Target, the CopG family transcriptional regulator NikR from Haloredivivus sp. (possibly a single domain of it): MSGLHQDLNDRDELRGEMNAVIVVRHPHKHEHGISEISHRFDDVVTTQLHSKLNSEKCLEVFHTNGSAEKIIEFYNQLEGSKHTESVNILPQNTP

Starting antibody Fv, numbered sequentially along each chain: VH: EVQLVESGGGLVQPGGSLRLSCAASGFTIRNYGMHWVRQAPGKGLEWVASIIPAFGKTSYADSVKGRFTISADTSKNTAYLQMNSLRAEDTAVYYCARDLELRGVIIYALAYWGQGTLVTVSS VL: DIQMTQSPSSLSASVGDRVTITCRASQSEDGLLAWYQQKPGKAPKLLIYSKGRRHSGVPSRFSGSRSGTDFTLTISSLQPEDFATYYCQQPQFTPYAYTFGQGTKVEIK

Computed backbone of the complex, before any changes:
Amino acid sequence: MSGLHQDLNDRDELRGEMNAVIVVRHPHKHEHGISEISHRFDDVVTTQLHSKLNSEKCLEVFHTNGSAEKIIEFYNQLEGSKHTESVNILPQNTP
Amino acid sequence: EVQLVESGGGLVQPGGSLRLSCAASGFTIRNYGMHWVRQAPGKGLEWVASIIPAFGKTSYADSVKGRFTISADTSKNTAYLQMNSLRAEDTAVYYCARDLELRGVIIYALAYWGQGTLVTVSS
Amino acid sequence: DIQMTQSPSSLSASVGDRVTITCRASQSEDGLLAWYQQKPGKAPKLLIYSKGRRHSGVPSRFSGSRSGTDFTLTISSLQPEDFATYYCQQPQFTPYAYTFGQGTKVEIK
Repeated sequence: MSGLHQDLNDRDELRGEMNAVIVVRHPHKHEHGISEISHRFDDVVTTQLHSKLNSEKCLEVFHTNGSAEKIIEFYNQLEGSKHTESVNILPQNTP
Repeated sequence: EVQLVESGGGLVQPGGSLRLSCAASGFTIRNYGMHWVRQAPGKGLEWVASIIPAFGKTSYADSVKGRFTISADTSKNTAYLQMNSLRAEDTAVYYCARDLELRGVIIYALAYWGQGTLVTVSS
Repeated sequence: DIQMTQSPSSLSASVGDRVTITCRASQSEDGLLAWYQQKPGKAPKLLIYSKGRRHSGVPSRFSGSRSGTDFTLTISSLQPEDFATYYCQQPQFTPYAYTFGQGTKVEIK
């Protein structure tokens, strides 16, 4: 029986993998600071969309996939950064 | 509802060992940060050790490193603190705590706490 | 390597007073900070996390803010149930650690 490690343990192992959207609002002048953080997590960032909200504020949308530990750390580094005004994360269901 | 219940405290001689347990209910500990925080009589809070079972990650305060071991048994939904080579300065109430979680994401802040268990290290 | 210096160590105040407690990080202007309330014989209770987000059920008179390396907990109008000891705590990511400040006791004047 391979069963103990099968379906449910594969989902526990996939708990170590994650898909999430992270949305960041920041002042335009802080754009390089956001890029410095995101570059540390290149291995989990699949897409980044940059939008200008107005002359002073920007929105970043990061699509992430990979290590849940890294994605959670990326979120928390953004949340703790002096460069961000707000950070929200939307985890996706596991496949 | 989330509950954490510590047990295993008591009186022990210097150099002795003791194992604390933190029985969790209302959630599965595998997916959360679990922590031990202690408070010596009349003193402030001191973080002791942490485990995130799903990530296989543990860490320790310098004051306990090499003497204490944090572990988790996910089948029993219980975290443990093995305390070896105990010293008088380890005398404290030991709290078990869990991180805040929002929509499956660990938020690094201690949102849930047990009642504490007293460890007294004395001759 | 972040060390948290919390001030004052104690203060006396009256109901209705504005109370300010400061927690200073020794190195970084970036970081998360949490604030906890503890009453005698009880476990700590989370008040504020992240940059100043209020935990569920925490009254709006509690607020957190940051300026440089100084993190501040403010109680805008002190209530009788607010007399307690308050702790700041900064989680670190590398190394992973949960350092606490030494505490601030808020007493009845």

All structures here were predicted, and every verdict on binding came from scoring their interfaces, not from measurement.

## Trial 1

VH L102Y/I107L increased predicted affinity and became the parent sequence. In CDR-H3, VH Leu102 had made no steady contact, whereas the longer tyrosine just reached target Ile89. VH Leu107 only brushed target Tyr75 and Asn76, where isoleucine had packed against Tyr75. Nearby, VH Tyr108 gained packing on target Ile72. Neither mutation could be credited alone.

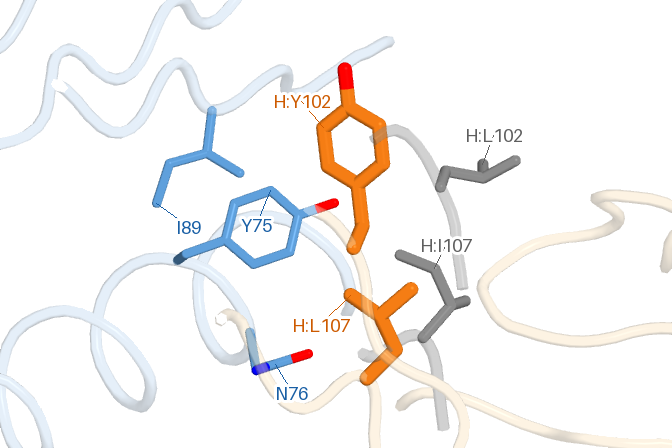
VH L102Y/I107L near target Tyr75, Asn76 and Ile89, with old side chains gray, new ones orange and target residues blue. Dashes in these pictures mark polar contacts in a single prediction; some don't hold up in repeat predictions, and the text doesn't count them.

## Trial 2

VH A54M/K57Q scored far below the parent sequence and yielded no reliable pose. In CDR-H2, VH Ala54 had rested against target Leu14, and VH Lys57 had formed a salt bridge with target Glu69. Glutamine lacks that charge, and methionine may have been too bulky.

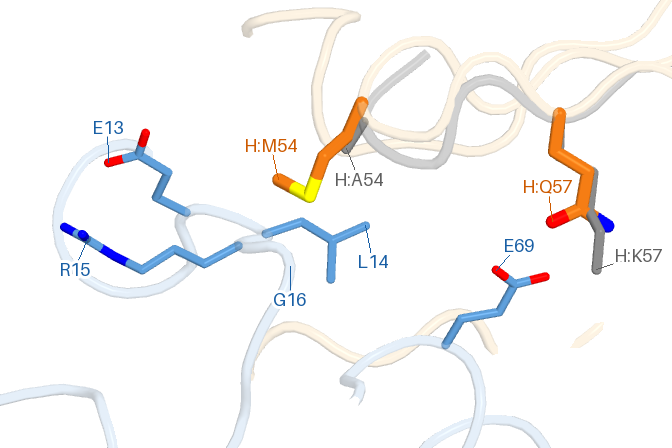
VH A54M/K57Q on the parent's pose, near target Leu14 and Glu69.

## Trial 3

VH F55L/G104D with VL R53V ranked far lower, and the complex could not be placed with confidence. VH Phe55 had covered target Leu14, Ala68, Glu69 and Ile72, while VL Arg53 had paired with target Glu79 and hydrogen-bonded to the Val87 backbone. Besides removing that ring and charge, the mutations put an acid where VH Gly104 had grazed hydrophobic residues.

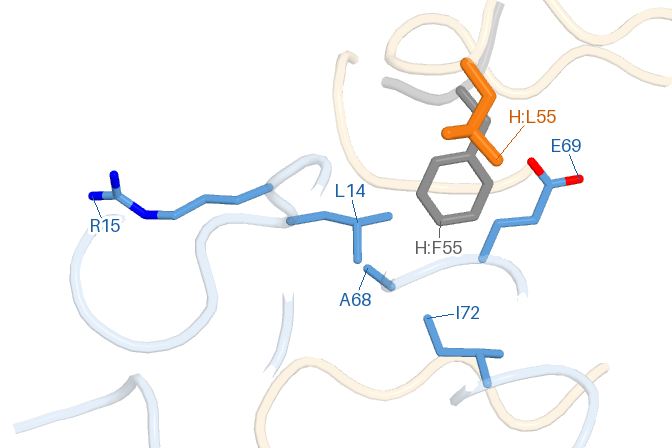
VH F55L on the parent's pose, near target Leu14, Ala68, Glu69 and Ile72.

## Trial 4

Predicted affinity fell sharply with VH F27I/F55M and VL G31A/F93D. No dependable pose emerged. VH Phe27 had no steady contact, but VL Gly31 had shared a backbone hydrogen bond with target Gly80, and VL Phe93 had lain against target Glu73, Asn76 and Gln77. Losing two interface rings, and adding an acid near Glu73, plausibly hurt.

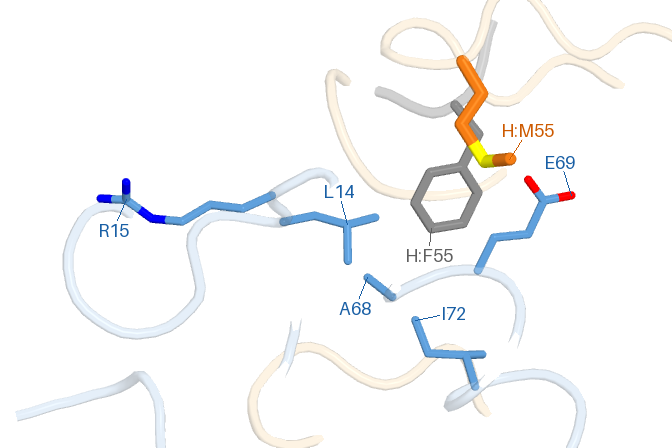
VH F55M on the parent's pose, near target Leu14, Glu69 and Ile72.

## Trial 5

VL E29H/D30W was expected to be a weaker binder than the parent sequence. Both CDR-L1 acids had engaged target Lys82, VL Glu29 by a salt bridge and VL Asp30 through its backbone. Histidine merely grazed target Gly80, and tryptophan settled against target Gln77, apparently a poor exchange for those polar bonds.

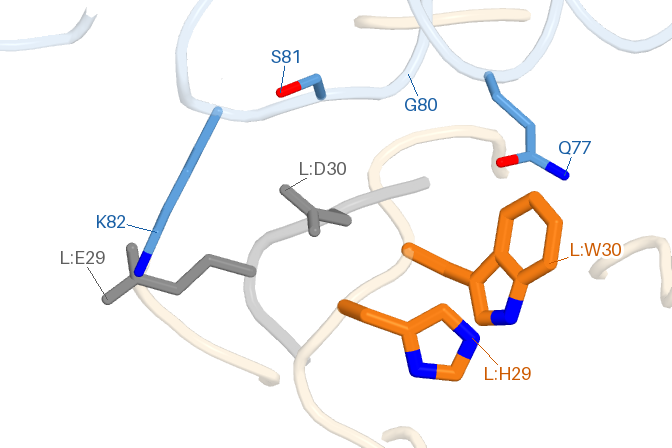
VL E29H/D30W near target Gln77, Gly80 and Lys82.

## Trial 6

VH E101A/R103Y with VL G31P scored far lower. The pose shifted: VH Arg103 had packed on target Pro91, but tyrosine lay against Leu14 and Ile72, and VH Phe55 lost Ile72. VH Ala101 newly contacted target His5. VL Pro31, which has no backbone NH, packed on target Gly80 and Ser81 without glycine's hydrogen bond.

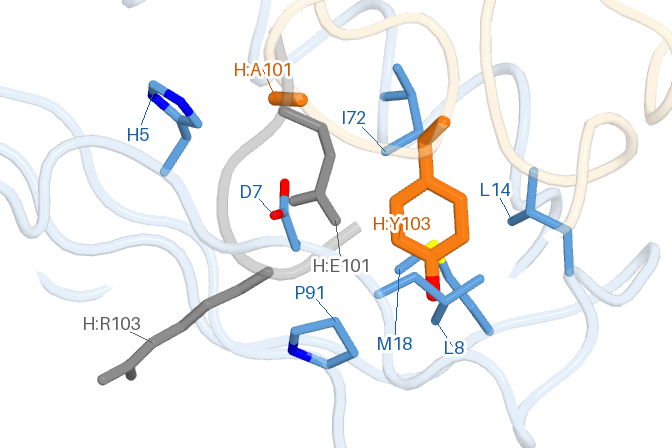
VH E101A/R103Y near target His5, Leu14, Ile72 and Pro91, with the parent laid onto the new pose.

## Trial 7

VH D99T/I106P with VL K51A caused a large drop in predicted affinity and left the pose uncertain. VL Lys51 had hydrogen-bonded to the backbones of target Glu79, Ser81 and Thr84, a network alanine cannot sustain. Proline may also have disrupted the backbone bond from VH Ile106 to target Asn76. VH Asp99 had made no steady contact.

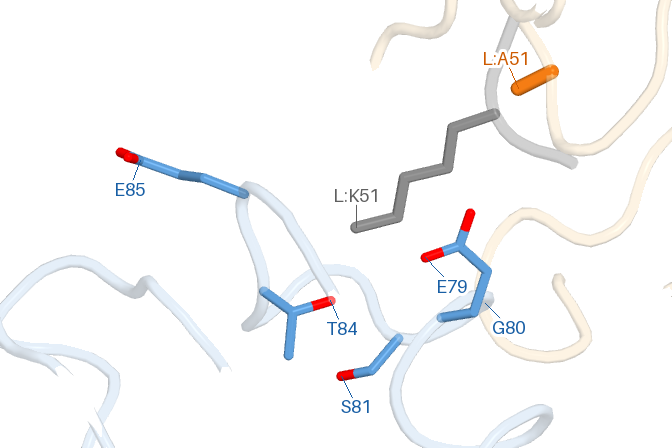
VL K51A on the parent's pose, near target Glu79, Ser81 and Thr84.

## Trial 8

VH G104F/V105L with VL L32A ranked below the parent sequence. VH Leu105 kept valine's contacts with target Ile72, Tyr75 and Ile89 and added Met18, while VH Phe104 only skimmed target Pro91. VL Ala32 gained a backbone bond to target Gly80 but gave up leucine's packing on Asn76 and Glu79, a possible source of the loss.

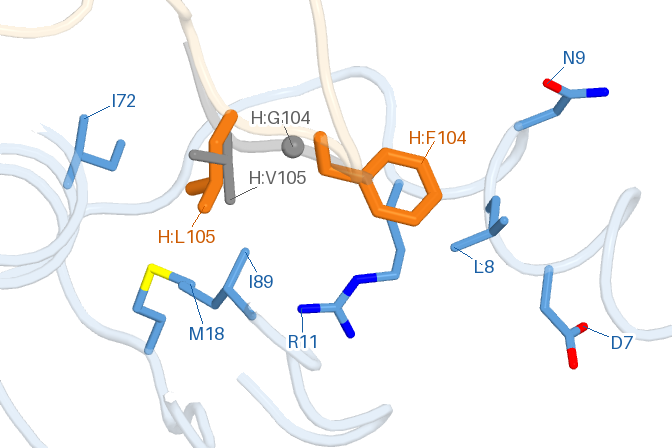
VH G104F/V105L near target Met18, Ile72 and Ile89.

## Trial 9

Predicted affinity decreased with VH E101Y/R103P/I106T/L107M. VH Pro103 retained little of arginine's packing on target Pro91, and VH Thr106 lost the backbone bond to target Asn76. VH Met107 reached target Ile72, but VH Tyr108 left it, and VH Tyr101 found no steady partner. Together, the mutations seemed to loosen CDR-H3.

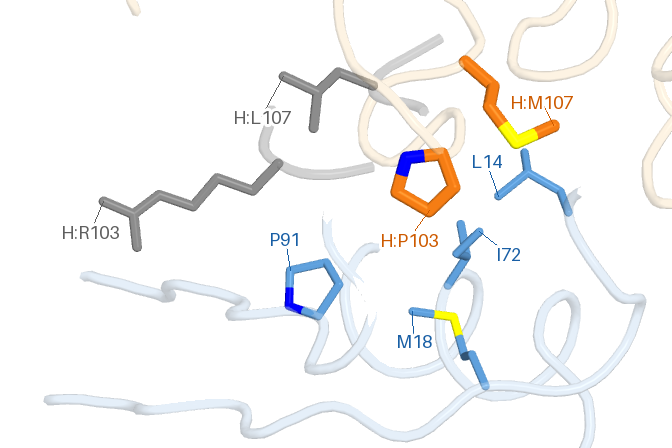
VH R103P/L107M near target Ile72 and Pro91, with the parent laid onto the new pose.

## Trial 10

VH K57E with VL L32S scored below the parent sequence. Reversing the charge at VH position 57 replaced a salt bridge to target Glu69 with two neighboring acids, which should repel. VL Ser32 hydrogen-bonded to the backbone of target Glu79 but lost leucine's broader packing.

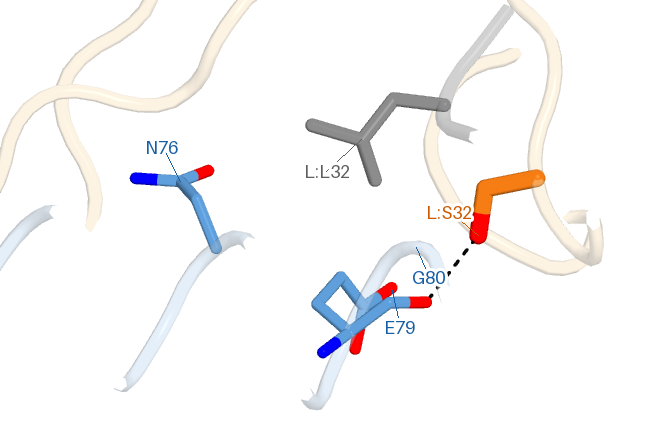
VL L32S near target Asn76, Glu79 and Gly80.

## Trial 11

VH F55H/E101G with VL T94I was expected to be a much weaker binder, with no convincing pose. VH Glu101 and VL Thr94 had contributed little direct contact, so suspicion fell on losing the hydrophobic ring of VH Phe55. All three replacements there had fared very badly, though always alongside other mutations.

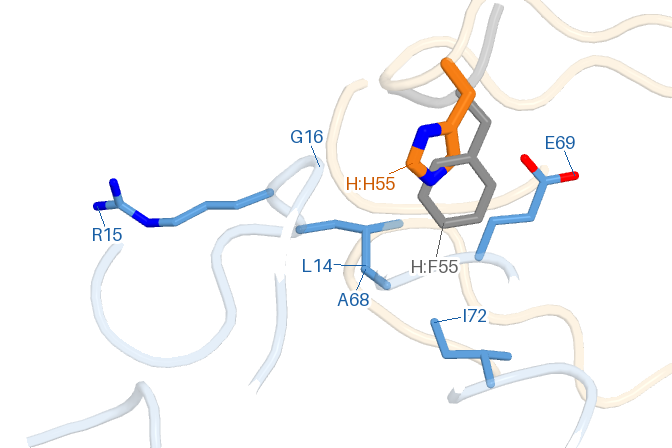
VH F55H on the parent's pose, near target Leu14, Glu69 and Ile72.

## Trial 12

VH V105Y with VL K51R/T94H ranked far lower. VL Arg51 gained a salt bridge to target Glu79 while losing the Ser81 bond, and VL His94 hydrogen-bonded to target Glu73. However, the pose moved, and VH Tyr105 kept target Ile72 but lost Tyr75 and Ile89. Tyrosine may have been too large for valine's place.

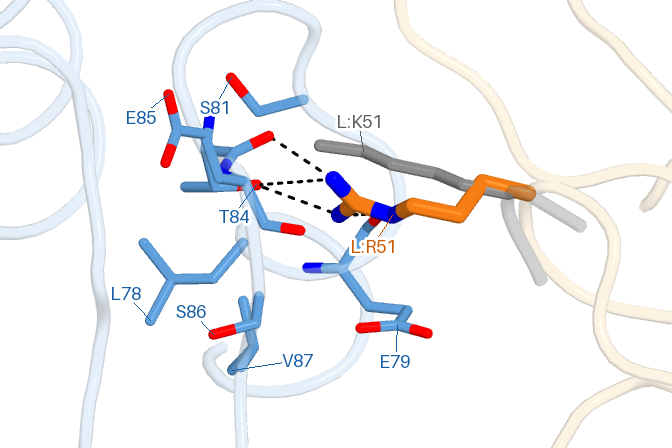
VL K51R near target Glu79, Ser81 and Thr84.

## Trial 13

VH G104I with VL L32V left predicted affinity about unchanged, and the parent sequence was kept. In a shifted pose, VH Ile104 packed on target Tyr75, Ile89 and Pro91, while VH Val105 lost Tyr75 and VH Arg103 lost Pro91. VL Val32 packed only on target Gly80. Gains and losses apparently canceled.

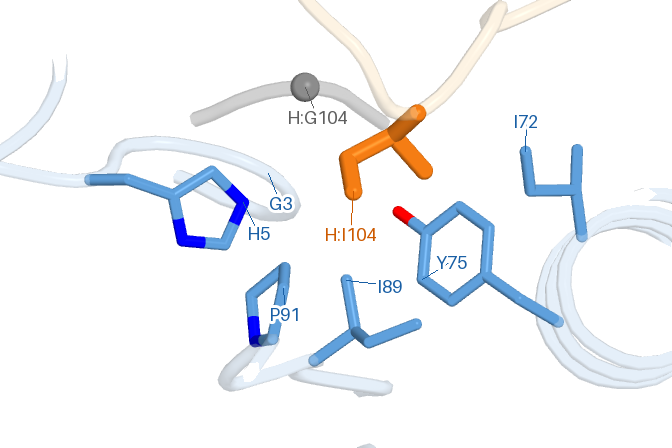
VH G104I near target Tyr75, Ile89 and Pro91, with the parent laid onto the new pose.

## Trial 14

VH N31S with VL G31T/P91G/F93I ranked higher and became the parent sequence. In CDR-H1, VH Ser31 traded asparagine's contacts with target Glu13 and Leu14 for packing and hydrogen bonds at Asp12 and Arg15. VL Ile93 kept target Asn76 and Gln77 but released Glu73, and VL position 91 still had no steady contact.

Elsewhere, VH Arg103 gained packing and a backbone bond at target Ile89, and VH Lys57 paired with target Glu73. VL Thr31 lost glycine's bond to target Gly80, and VL Glu29 its bridge to target Lys82, so neither seemed essential.

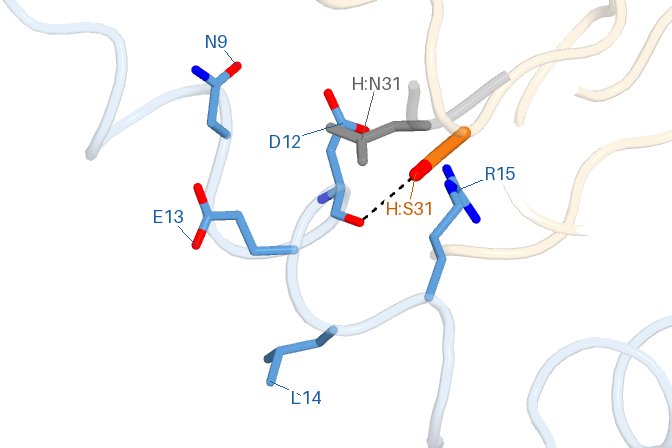
VH N31S near target Asp12, Glu13, Leu14 and Arg15.

## Trial 15

Predicted affinity increased with VH Y108L and VL R54L/P95T, which were carried into the parent sequence. VH Leu108 had less contact with target Asn76 than tyrosine had, and neither VL position steadily touched the target. VL Asp30 gained a hydrogen bond to target Gln77, while VH Lys57 lost its Glu73 bridge. These contacts did not clearly explain the gain.

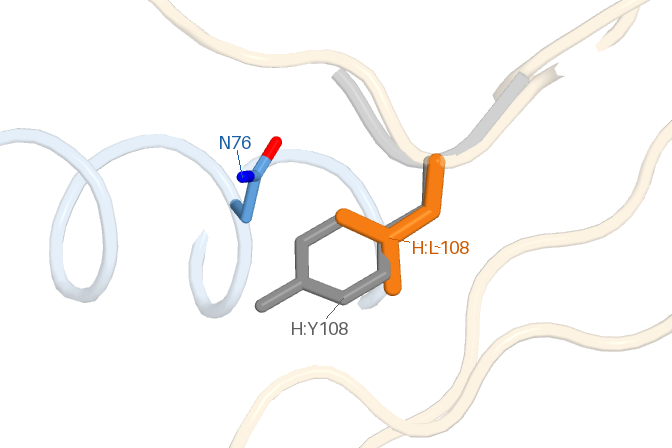
VH Y108L beside target Asn76.

## Trial 16

VH R30L/Y102R scored far below the parent sequence. VH Leu30 lost arginine's faint contact with target Arg15. VH Tyr102 had packed on target Ile89, but arginine paired with target Glu13 instead. The pose shifted and VH Arg103 also lost Ile89, suggesting that the new salt bridge could not replace that packing.

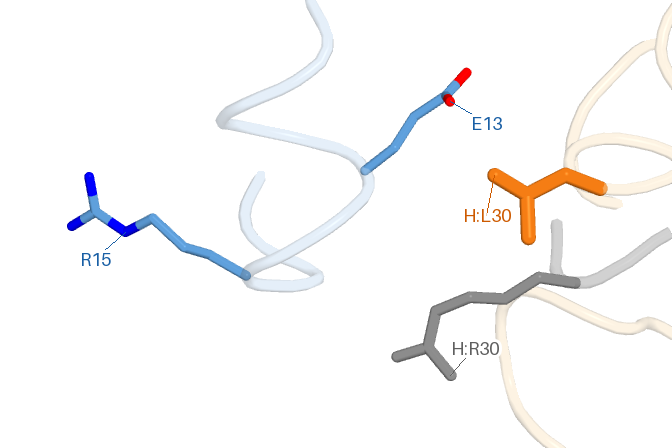
VH R30L near target Glu13 and Arg15.

## Trial 17

VH S31N with VL I93F, restoring two starting residues, ranked lower. VH Asn31 packed on target Asp12 and Leu14, where serine had by then made only light contact, and VL Phe93 spread over target Glu69, Ile72, Glu73 and Asn76 while leaving Gln77. Broader contact did not help, and at least one of the smaller residues was evidently preferred.

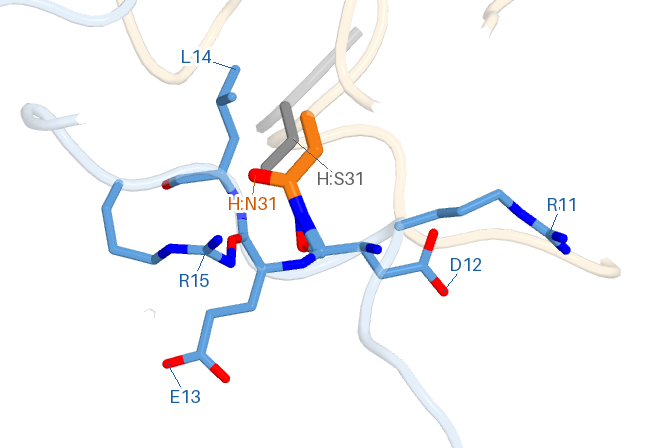
VH S31N near target Asp12, Leu14 and Arg15.

## Trial 18

VH Y102L with VL L32T was expected to be a much weaker binder. VH Leu102 lost tyrosine's contact with target Ile89, and VH Arg103 stopped packing there too. VL Thr32 only brushed target Asn76 and Gly80, and neither it nor VL Lys51 packed on Glu79. Both shorter side chains probably left gaps.

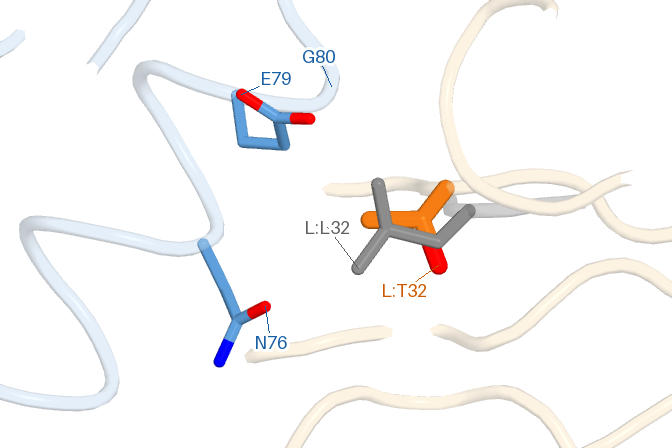
VL L32T near target Asn76, Glu79 and Gly80.

## What the predictions favor

The best design came from trial 15 and ranked far above the start, with a confidently predicted interface. It carried VH N31S/L102Y/I107L/Y108L and VL G31T/R54L/P91G/F93I/P95T.

Final sequence: VH: EVQLVESGGGLVQPGGSLRLSCAASGFTIRSYGMHWVRQAPGKGLEWVASIIPAFGKTSYADSVKGRFTISADTSKNTAYLQMNSLRAEDTAVYYCARDLEYRGVILLALAYWGQGTLVTVSS VL: DIQMTQSPSSLSASVGDRVTITCRASQSEDTLLAWYQQKPGKAPKLLIYSKGRLHSGVPSRFSGSRSGTDFTLTISSLQPEDFATYYCQQGQITTYAYTFGQGTKVEIK

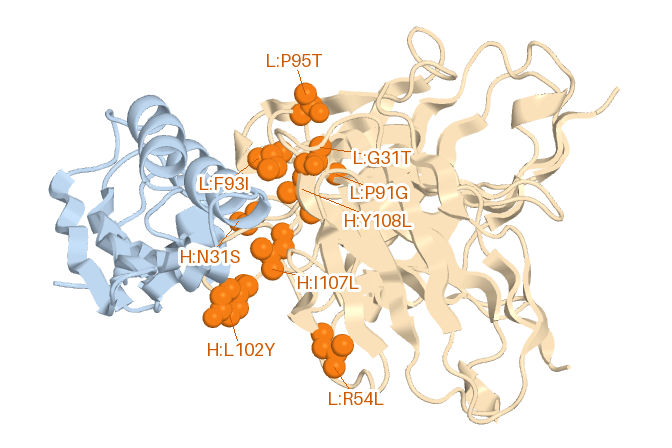
The final complex, with the target pale blue, the binder pale orange and side chains differing from the start as orange spheres.

No mutation was tested alone, so these preferences are inferences. The predictions favored covering target Ile72, Tyr75, Ile89 and Pro91 with CDR-H3: tyrosine at VH 102, arginine at VH 103, compact valine at VH 105 and leucine at VH 107, with the backbone of VH Ile106 bonded to target Asn76.

The target's acids suited positive partners: VH Lys57 for Glu69, with VH Phe55 packed alongside, and VL Arg53 for Glu79. Around target Glu79 to Thr84, the models favored hydrogen bonds from VL Ser50, Lys51 and framework Arg66. VL Leu32 and Ile93 supplied aliphatic packing along target Asn76 to Gly80, with a small serine at VH 31 near target Arg15.

The changes to avoid, on these predictions, were an acid facing target Glu69, proline at VH 103, VH 106 or VL 31, replacing VH Phe55 or VL Lys51, enlarging VH Val105 and, in most cases, shrinking VL Leu32. New polar bonds did not make up for lost packing on target Ile89.